Target, chemosensory protein 2 from Tetrastichinae: MKVILFVFLAFYAVAAEQLYSDQYDYVDVSKILSDDALREEYYNCYMGTSPCLTADAQYFKEILPEAALTKCVKCTDKQKDNFQKIATWFTKNQPEKWDAYTKKAVEIYNQSQKAPE

Starting nanobody (VHH), numbered sequentially along the chain: QVQLVESGGGLVQPGGSLRLSCAASGFTSDEPVMGWFRQDPGKEREFVAALFEFGDHTAYADSVKGRFTISRDNAKNTLYLQMNNPKPEDTAVYYCARLVVRKTPSSILIKMYWGQGTQVTVSS

Structure prediction before any mutation:
């Protein structure tokens, strides 16, 4: 990185974006939600009760606590749409699992925000 | 500047009820999550209840589900925790919290704000 590039890169980095990566935005969330076994596999991965077996699941496990708590403020448009589909499906069909995940998200996020004293 | 002030703590009998309040004041523009945590001496702060603006959804710790109710009054900018049928193990300092999201031209700032805490003691 050259000195000139540093100045331009710092300016572009600040302006460029604060959003989550779009690399897995191709994932069909409606298909996951409609498949009972697949939906449960993703849910358990996000709850931390089973390993996340796919790269998209591994990635979304990292960002979902923050995304859920912030109303997807750092999400791409596709991710916002997908999050809305997920939230709507669970609140209608499995509200107790939605409660459990949102509780987990708060716990994970609160833990991640603690700085050493 | 956000300030959170808890009130309503004190001594309560098992099987009774108590309502905690958390009045918010100051500058806030987006508060997608509000909640209650509690802490026993020598333990980590534990989750009690949360209210999510998205979907008008609530979540509860298993130990309080069915006994405690989180709610809000937007006109008074106040969060509540209704504690019904409290048990001695509910004795703790209760803290309210709010997640604040602020978008600037150069970044997205996310910060959790906490109140000072209010003591709840459930006698045996």
């Amino acid at each position: 990185m050259k000195v000139i590039l540093f100045v331009f890169l710092a300016f572009y980095a600040v302006a460029a974006e604060q959003l989550y990566s779009d690399q897995y935005d191709y994932v069909d969330v409606s298909k996951i939600l409609s498949d009972d076994a697949l939906r449960e596999e993703y849910y358990n991965c996000y709850m931390g009760t089973s390993p996340c077996l796919t790269a998209d699941a591994q990635y979304f496990k990292e960002i979902l606590p923050e995304a859920a708590l912030t109303k997807c403020v750092k999400c791409t448009d596709k991710q916002k749409d997908n999050f809305q589909k997920i939230a709507t499906w669970f609140t209608k069909n499995q509200p107790e699992k939605w409660d459990a995940y949102t509780k987990k998200a708060v716990e994970i996020y609160n833990q991640s925000q603690k700085a050493p004293e | 500047q956000v300030q959170l002030v808890e009130s309503g703590g004190g001594l309560v009998q098992p099987g009774g009820s108590l309502r905690l309040s958390c009045a918010a004041s100051g500058f806030t523009s987006d508060e997608p999550v509000m909640g209650w945590f509690r802490q026993d001496p020598g333990k980590e702060r534990e989750f009690v209840a949360a209210l999510f603006e998205f979907g008008d959804h609530t979540a509860y710790a298993d130990s309080v589900k069915g006994r405690f109710t989180i709610s809000r009054d937007n006109a008074k900018n106040t969060l509540y925790l209704q504690m019904n049928n409290p048990k001695p193990e509910d004795t703790a300092v209760y803290y309210c919290a709010r997640l604040v999201v602020r978008k600037t031209p150069s970044s997205i700032l996310i910060k959790m704000y906490w109140g000072q805490g209010t003591q709840v003691t459930v006698s045996s």

All structures and binding outcomes here are computed predictions, not measurements.

## Trial 1: A50L

The binder's Ala50, in CDR2, only grazes the target's Val106. A50L is a predicted regression from the starting design, which remains the baseline.

Leucine makes firmer contact with Val106, but the binder's Pro32 loses the target's Thr70, and its Phe54 loses Phe83. The extra bulk may shift the neighboring loops off their contacts.

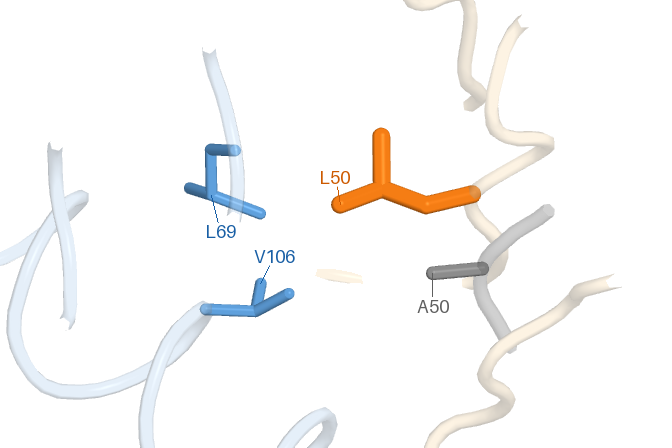
A50L beside the target's Leu69 and Val106, with the old side chain gray, the new one orange and target residues blue. Each close-up shows one of several predicted models, with close polar atoms joined by dashes; the text counts only contacts that most of the models share.

## Trial 2: F54I+T58I

In CDR2, Phe54 rests against the target's Lys71, Phe83 and Ala87, while Thr58 brushes Asp99. Carrying F54I+T58I, the binder is predicted to bind better, and this becomes the baseline.

Ile54 keeps only Phe83, and Ile58 stays marginal. The binder's Tyr60 gains a backbone hydrogen bond to the target's Lys103, although its Lys65 now sits near that like charge and its Phe37 loses Asn110. CDR2 and the adjoining framework may settle differently, but neither change can be credited alone.

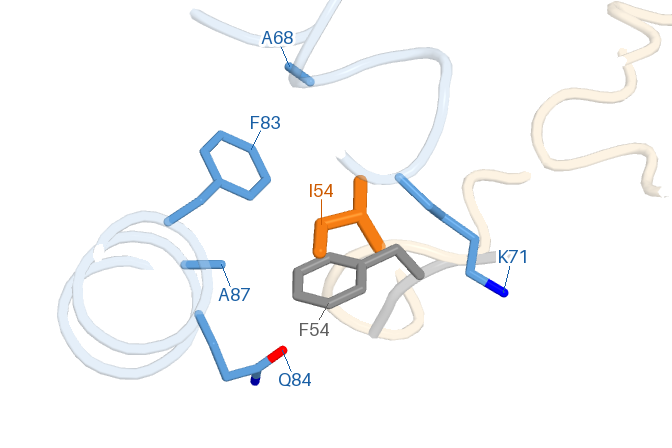
F54I with the target's Lys71, Phe83 and Ala87.

## Trial 3: F52S

Phe52, in CDR2, lies against the target's Leu69, Thr102 and Val106. With F52S, binding is expected to fall sharply relative to the baseline, and the change is dropped.

The prediction finds no reliable placement for this binder, so its contacts cannot be read. A small polar serine probably cannot replace a ring that bridges a largely nonpolar patch.

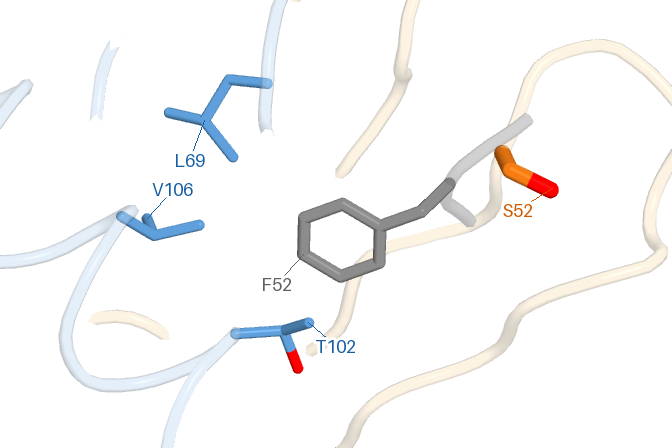
F52S overlaid on the baseline's pose, with the target's Leu69, Thr102 and Val106.

## Trial 4: L99I

Leu99, in CDR3, contacts the target's Leu69 and Tyr109. The L99I variant performs worse than the baseline in the prediction, so leucine stays.

Isoleucine keeps both partners, and the binder's Ile54 even gains the target's Lys71. The contacts do not explain the loss, though branching closer to the backbone may fit this site less well.

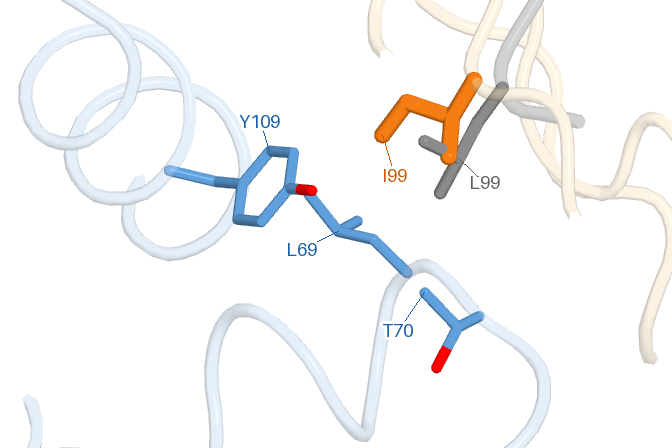
L99I with the target's Leu69, Thr70 and Tyr109.

## Trial 5: G55A

Gly55, in CDR2, makes only glancing contact with the target's Thr91. G55A is a large predicted improvement and joins the baseline.

The new methyl group meets the target's Trp98, while the binder's Pro32 loses Lys71 and its Ile108 loses Gln18. Covering part of the tryptophan ring probably outweighs those losses, and alanine may also make the loop less flexible.

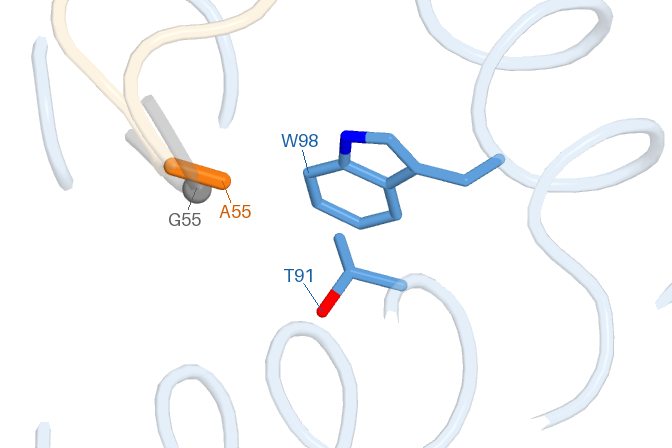
G55A with the target's Thr91 and Trp98.

## Trial 6: S106T

The binder's Ser106, in CDR3, skims the target's Val14 and Ala15. Carrying S106T, the binder is predicted to bind much like the baseline, which is retained.

Threonine just reaches Ala15, and the binder's Pro32 picks up Leu69. At the fringe of the interface, an added methyl group seems to have little to bury itself against.

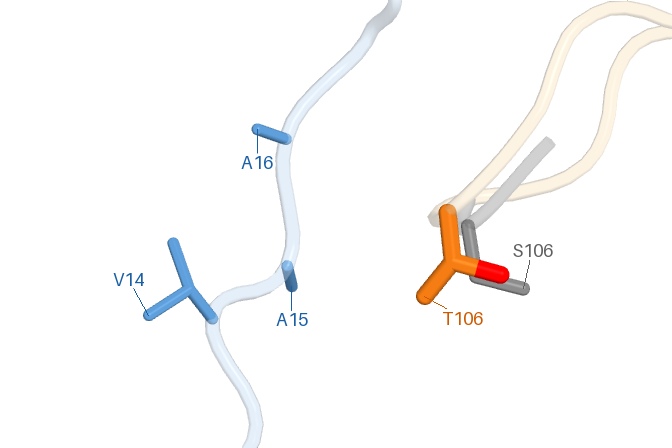
S106T with the target's Val14, Ala15 and Ala16.

## Trial 7: I54L+M112P

Ile54 now contacts the target's Phe83 and Trp98, and Met112, in CDR3, lightly touches Tyr109 and Asn110. With I54L+M112P, binding is expected to decrease greatly, so neither change is kept.

Leu54 holds Phe83 but not Trp98, and Pro112 only grazes Gln113. The binder's Ala55 also loses Trp98 and its Glu53 loses Lys71, despite new contacts for Pro32, Phe37 and Phe47. Either a reshaped CDR2 or a proline-constrained CDR3 could be responsible.

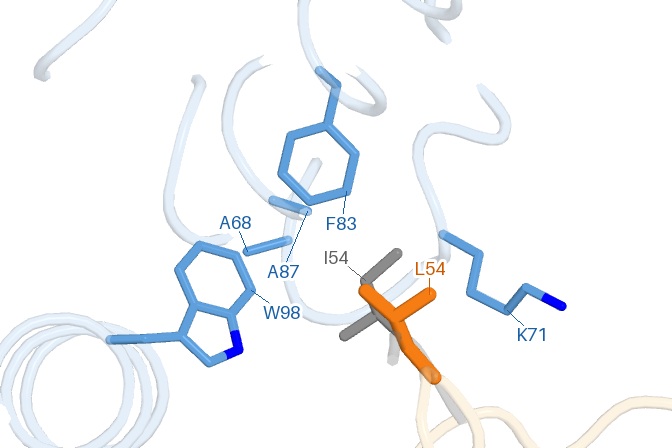
I54L with the target's Lys71, Phe83 and Trp98.

## Trial 8: P105R

Pro105, in CDR3, brushes the target's Val14, Ala15 and Ala16. The P105R variant is modelled as on par with the baseline and is not adopted.

Arginine finds no lasting partner on the target. That so different a residue is tolerated suggests this part of the loop contributes little.

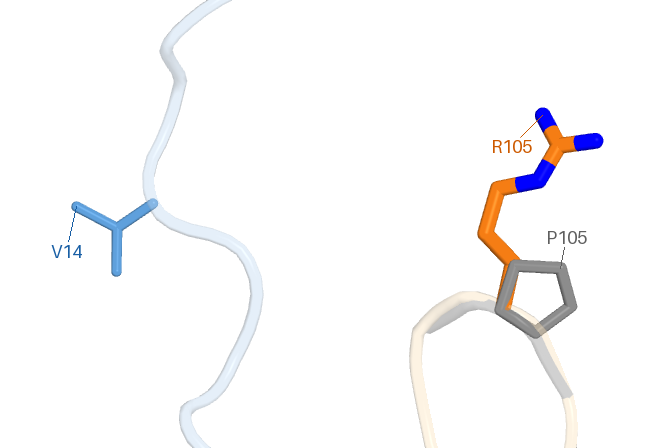
P105R with the target's Val14.

## Trial 9: I108L

Ile108, in CDR3, sits against Val73 and Lys74 in a target loop. I108L gives essentially no predicted change, and the baseline stands.

Leucine keeps both contacts. The binder's Pro32 regains the target's Lys71, while its Glu44 loses a salt bridge to Lys114. This site appears to accept either branching pattern in a nonpolar side chain.

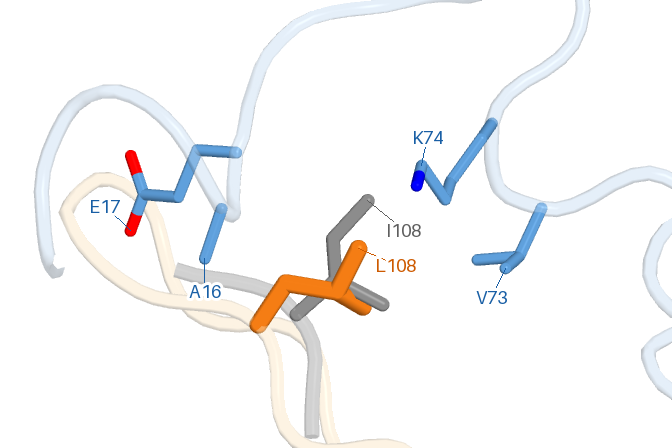
I108L with the target's Val73 and Lys74.

## Trial 10: V33F

Val33, in CDR1, contacts the target's Leu69. Carrying V33F, the binder is predicted to bind better, and the change enters the baseline.

Phenylalanine keeps Leu69 and extends to Val106, the same pair that the binder's Phe52 touches. The binder's Pro32, Ile54 and Leu99 gain Leu69, Lys71 and Thr70, respectively. The ring likely fills nonpolar space between target helices that valine could not span.

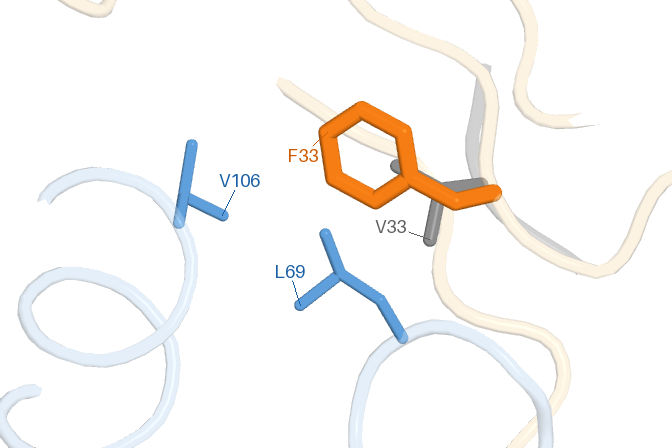
V33F with the target's Leu69 and Val106.

## Trial 11: I110R

Ile110, in CDR3, lies against the target's Glu66, Thr70 and Lys74. With I110R, binding is expected to decrease relative to the baseline, so isoleucine stays.

Arginine forms salt bridges with Glu17 and Glu66 and keeps Thr70, but brings its positive charge close to Lys74. The binder's Ile54 gains Ala68, yet Pro32 loses Leu69, Ala55 loses Trp98 and His57 loses a hydrogen bond to Asp99. The salt bridges apparently cannot make up for a poorer nonpolar fit and the nearby like charge.

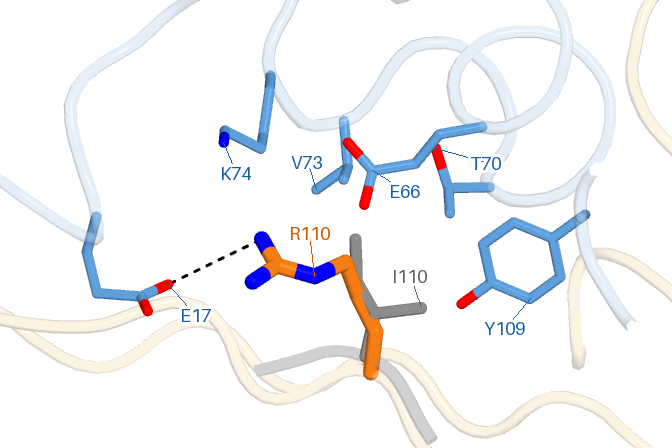
I110R with the target's Glu17, Glu66, Thr70 and Lys74.

## Trial 12: L99P

The binder's Leu99 now contacts the target's Leu69, Thr70 and Tyr109. The L99P variant performs far worse than the baseline in the prediction and is set aside.

Proline scarcely reaches Leu69. The binder's Val101 loses Thr70, Ile54 loses Lys71 and Ala55 loses Trp98. Proline is short and may distort the start of CDR3. Together with L99I, this suggests the site needs leucine's particular reach and shape.

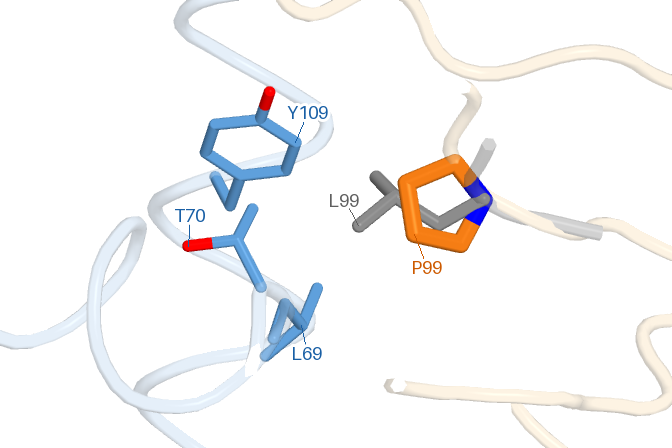
L99P with the target's Leu69, Thr70 and Tyr109.

## Trial 13: S106T

In the present baseline, the binder's Ser106 grazes the target's Ala13, Ala16 and Gln18. S106T again makes no appreciable predicted difference, and serine stays.

Threonine once more has only a faint contact with Ala15. The shifting partners of this position suggest that it has no fixed seat on the target.

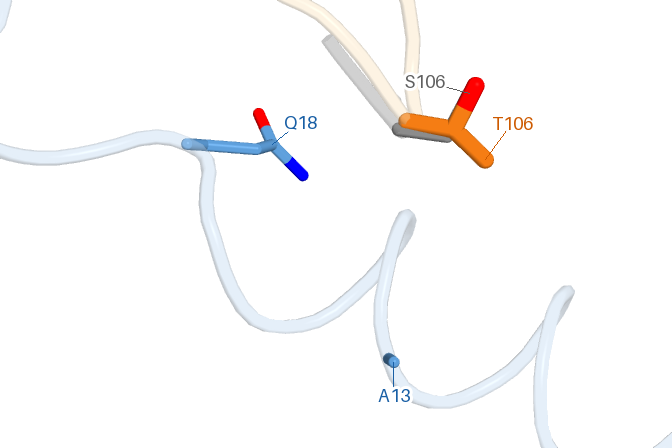
S106T with the target's Ala13 and Gln18.

## Trial 14: I108Q+I110N

In CDR3, Ile108 covers the target's Val73 and Lys74, and Ile110 covers Glu66, Thr70 and Lys74. Carrying I108Q+I110N, the binder is predicted to bind worse than the baseline, and both isoleucines remain.

Gln108 keeps Val73, while Asn110 keeps Thr70 and hydrogen-bonds to Glu66. Neither holds Lys74. The nonpolar stretch of that lysine's side chain probably suits hydrocarbon neighbors better than amides, though the two changes cannot be separated.

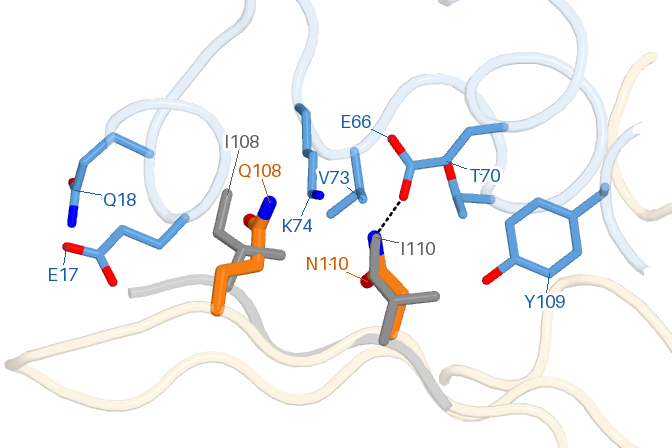
I108Q+I110N with the target's Glu66, Thr70, Val73 and Lys74.

## Trial 15: F52Y

The binder's Phe52 still spans the target's Leu69, Thr102 and Val106. With F52Y, binding is expected to drop steeply, and the baseline is unchanged.

Tyrosine retains only Thr102. The binder's Pro32 loses Leu69 and Ile54 loses Lys71, while Phe37 regains Asn110. The hydroxyl likely lacks room or a polar partner, displacing the ring. As with serine, a polar group seems ill suited here.

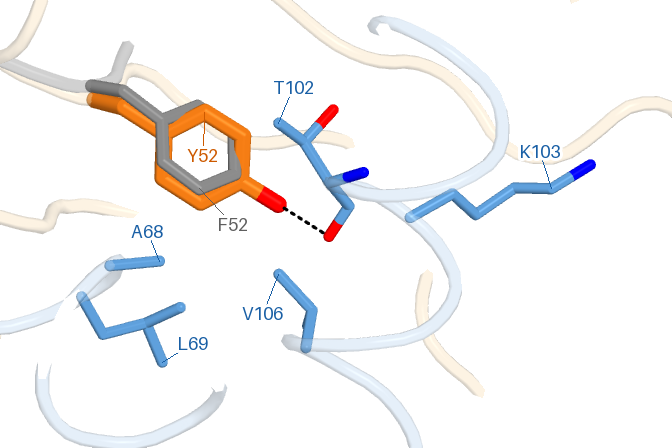
F52Y with the target's Leu69, Thr102 and Val106.

## Trial 16: M112R

The binder's Met112 now rests against the target's Tyr109. The M112R variant is modelled as performing worse than the baseline and is not carried forward.

Arginine leaves Tyr109, hydrogen-bonding to Asn110 and contacting Gln113. The binder's Phe37 gains Asn110, but Leu99 loses Thr70. Polar contacts at the edge seem a poor trade for methionine's fit against the aromatic ring, which Pro112 also lacked.

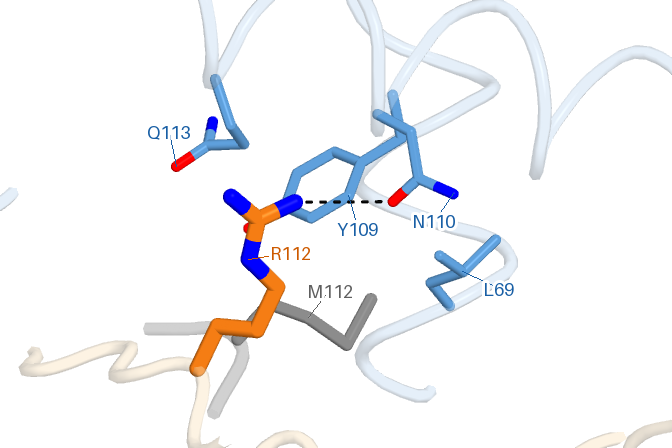
M112R with the target's Tyr109, Asn110 and Gln113.

## Trial 17: F33Y+V101R

Phe33, in CDR1, contacts the target's Leu69 and Val106, while Val101, in CDR3, contacts Thr70 and Val73. F33Y+V101R is a large predicted regression, and neither change is kept.

Tyr33 retains both partners. Arg101 keeps Val73 and hydrogen-bonds to the backbone of Thr70 and Lys71. The binder's Ala55 loses Trp98, and its own Lys103 comes near the like charge of the target's Lys80. A hydroxyl in the nonpolar patch or a bulky charge near the target's lysines could each be costly, and this trial cannot distinguish them.

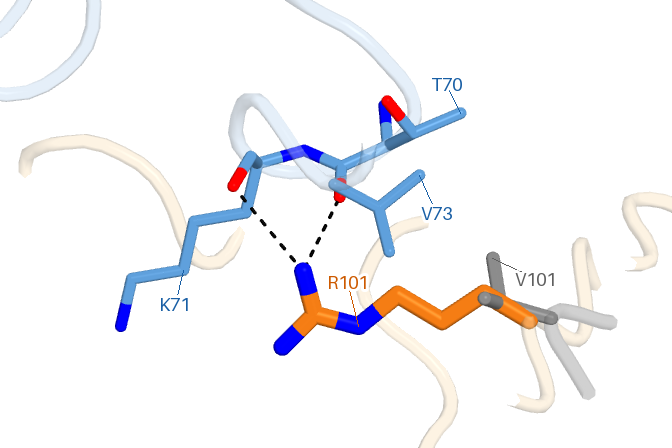
V101R with the target's Thr70, Lys71 and Val73.

## What the predictions favor

The best design comes from trial 10 and carries V33F+F54I+G55A+T58I. It is predicted to bind far better than the start, with a confidently modelled interface.

Final sequence: QVQLVESGGGLVQPGGSLRLSCAASGFTSDEPFMGWFRQDPGKEREFVAALFEIADHIAYADSVKGRFTISRDNAKNTLYLQMNNPKPEDTAVYYCARLVVRKTPSSILIKMYWGQGTQVTVSS

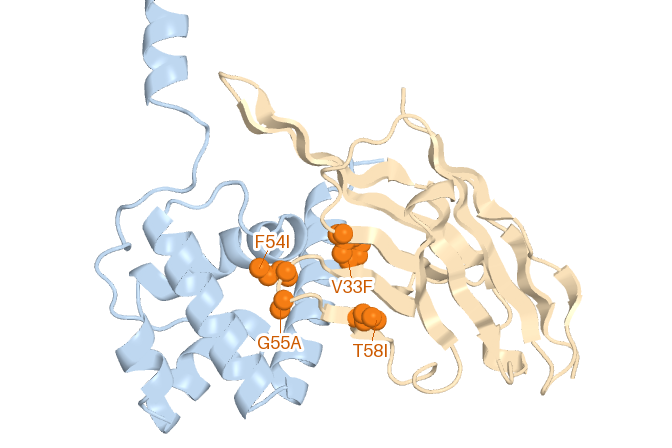
The final complex, with the target pale blue, the binder pale orange and side chains that differ from the start as orange spheres.

The predictions favor close nonpolar coverage of the target's Leu69 and Val106, using phenylalanine at binder positions 33 and 52, with framework Phe37 and Phe47 also against Val106. Position 99 prefers leucine, which reaches the target's Leu69, Thr70 and Tyr109.

In CDR2, alanine is favored over glycine at position 55, against the target's Trp98, and Ile54 covers Lys71 and Phe83. Polar contacts border this region: the binder's His57 hydrogen-bonds to Asp99 and Thr102, while the Tyr60 backbone and Asp62 engage the target's Lys103. These polar positions are not tested directly.

Along CDR3, the predictions favor nonpolar side chains: Val101 against the target's Thr70 and Val73, isoleucine or leucine at 108 against Val73 and Lys74, Ile110 against Glu66, Thr70 and Lys74, and Met112 against Tyr109. Positions 105 and 106 appear indifferent to the changes tried.

The predictions disfavor leucine's bulk at position 50, serine or tyrosine at 52, and isoleucine or proline at 99. They also argue against exchanging nonpolar CDR3 contacts for polar ones: every such variant has weaker predicted binding, even with new hydrogen bonds or salt bridges.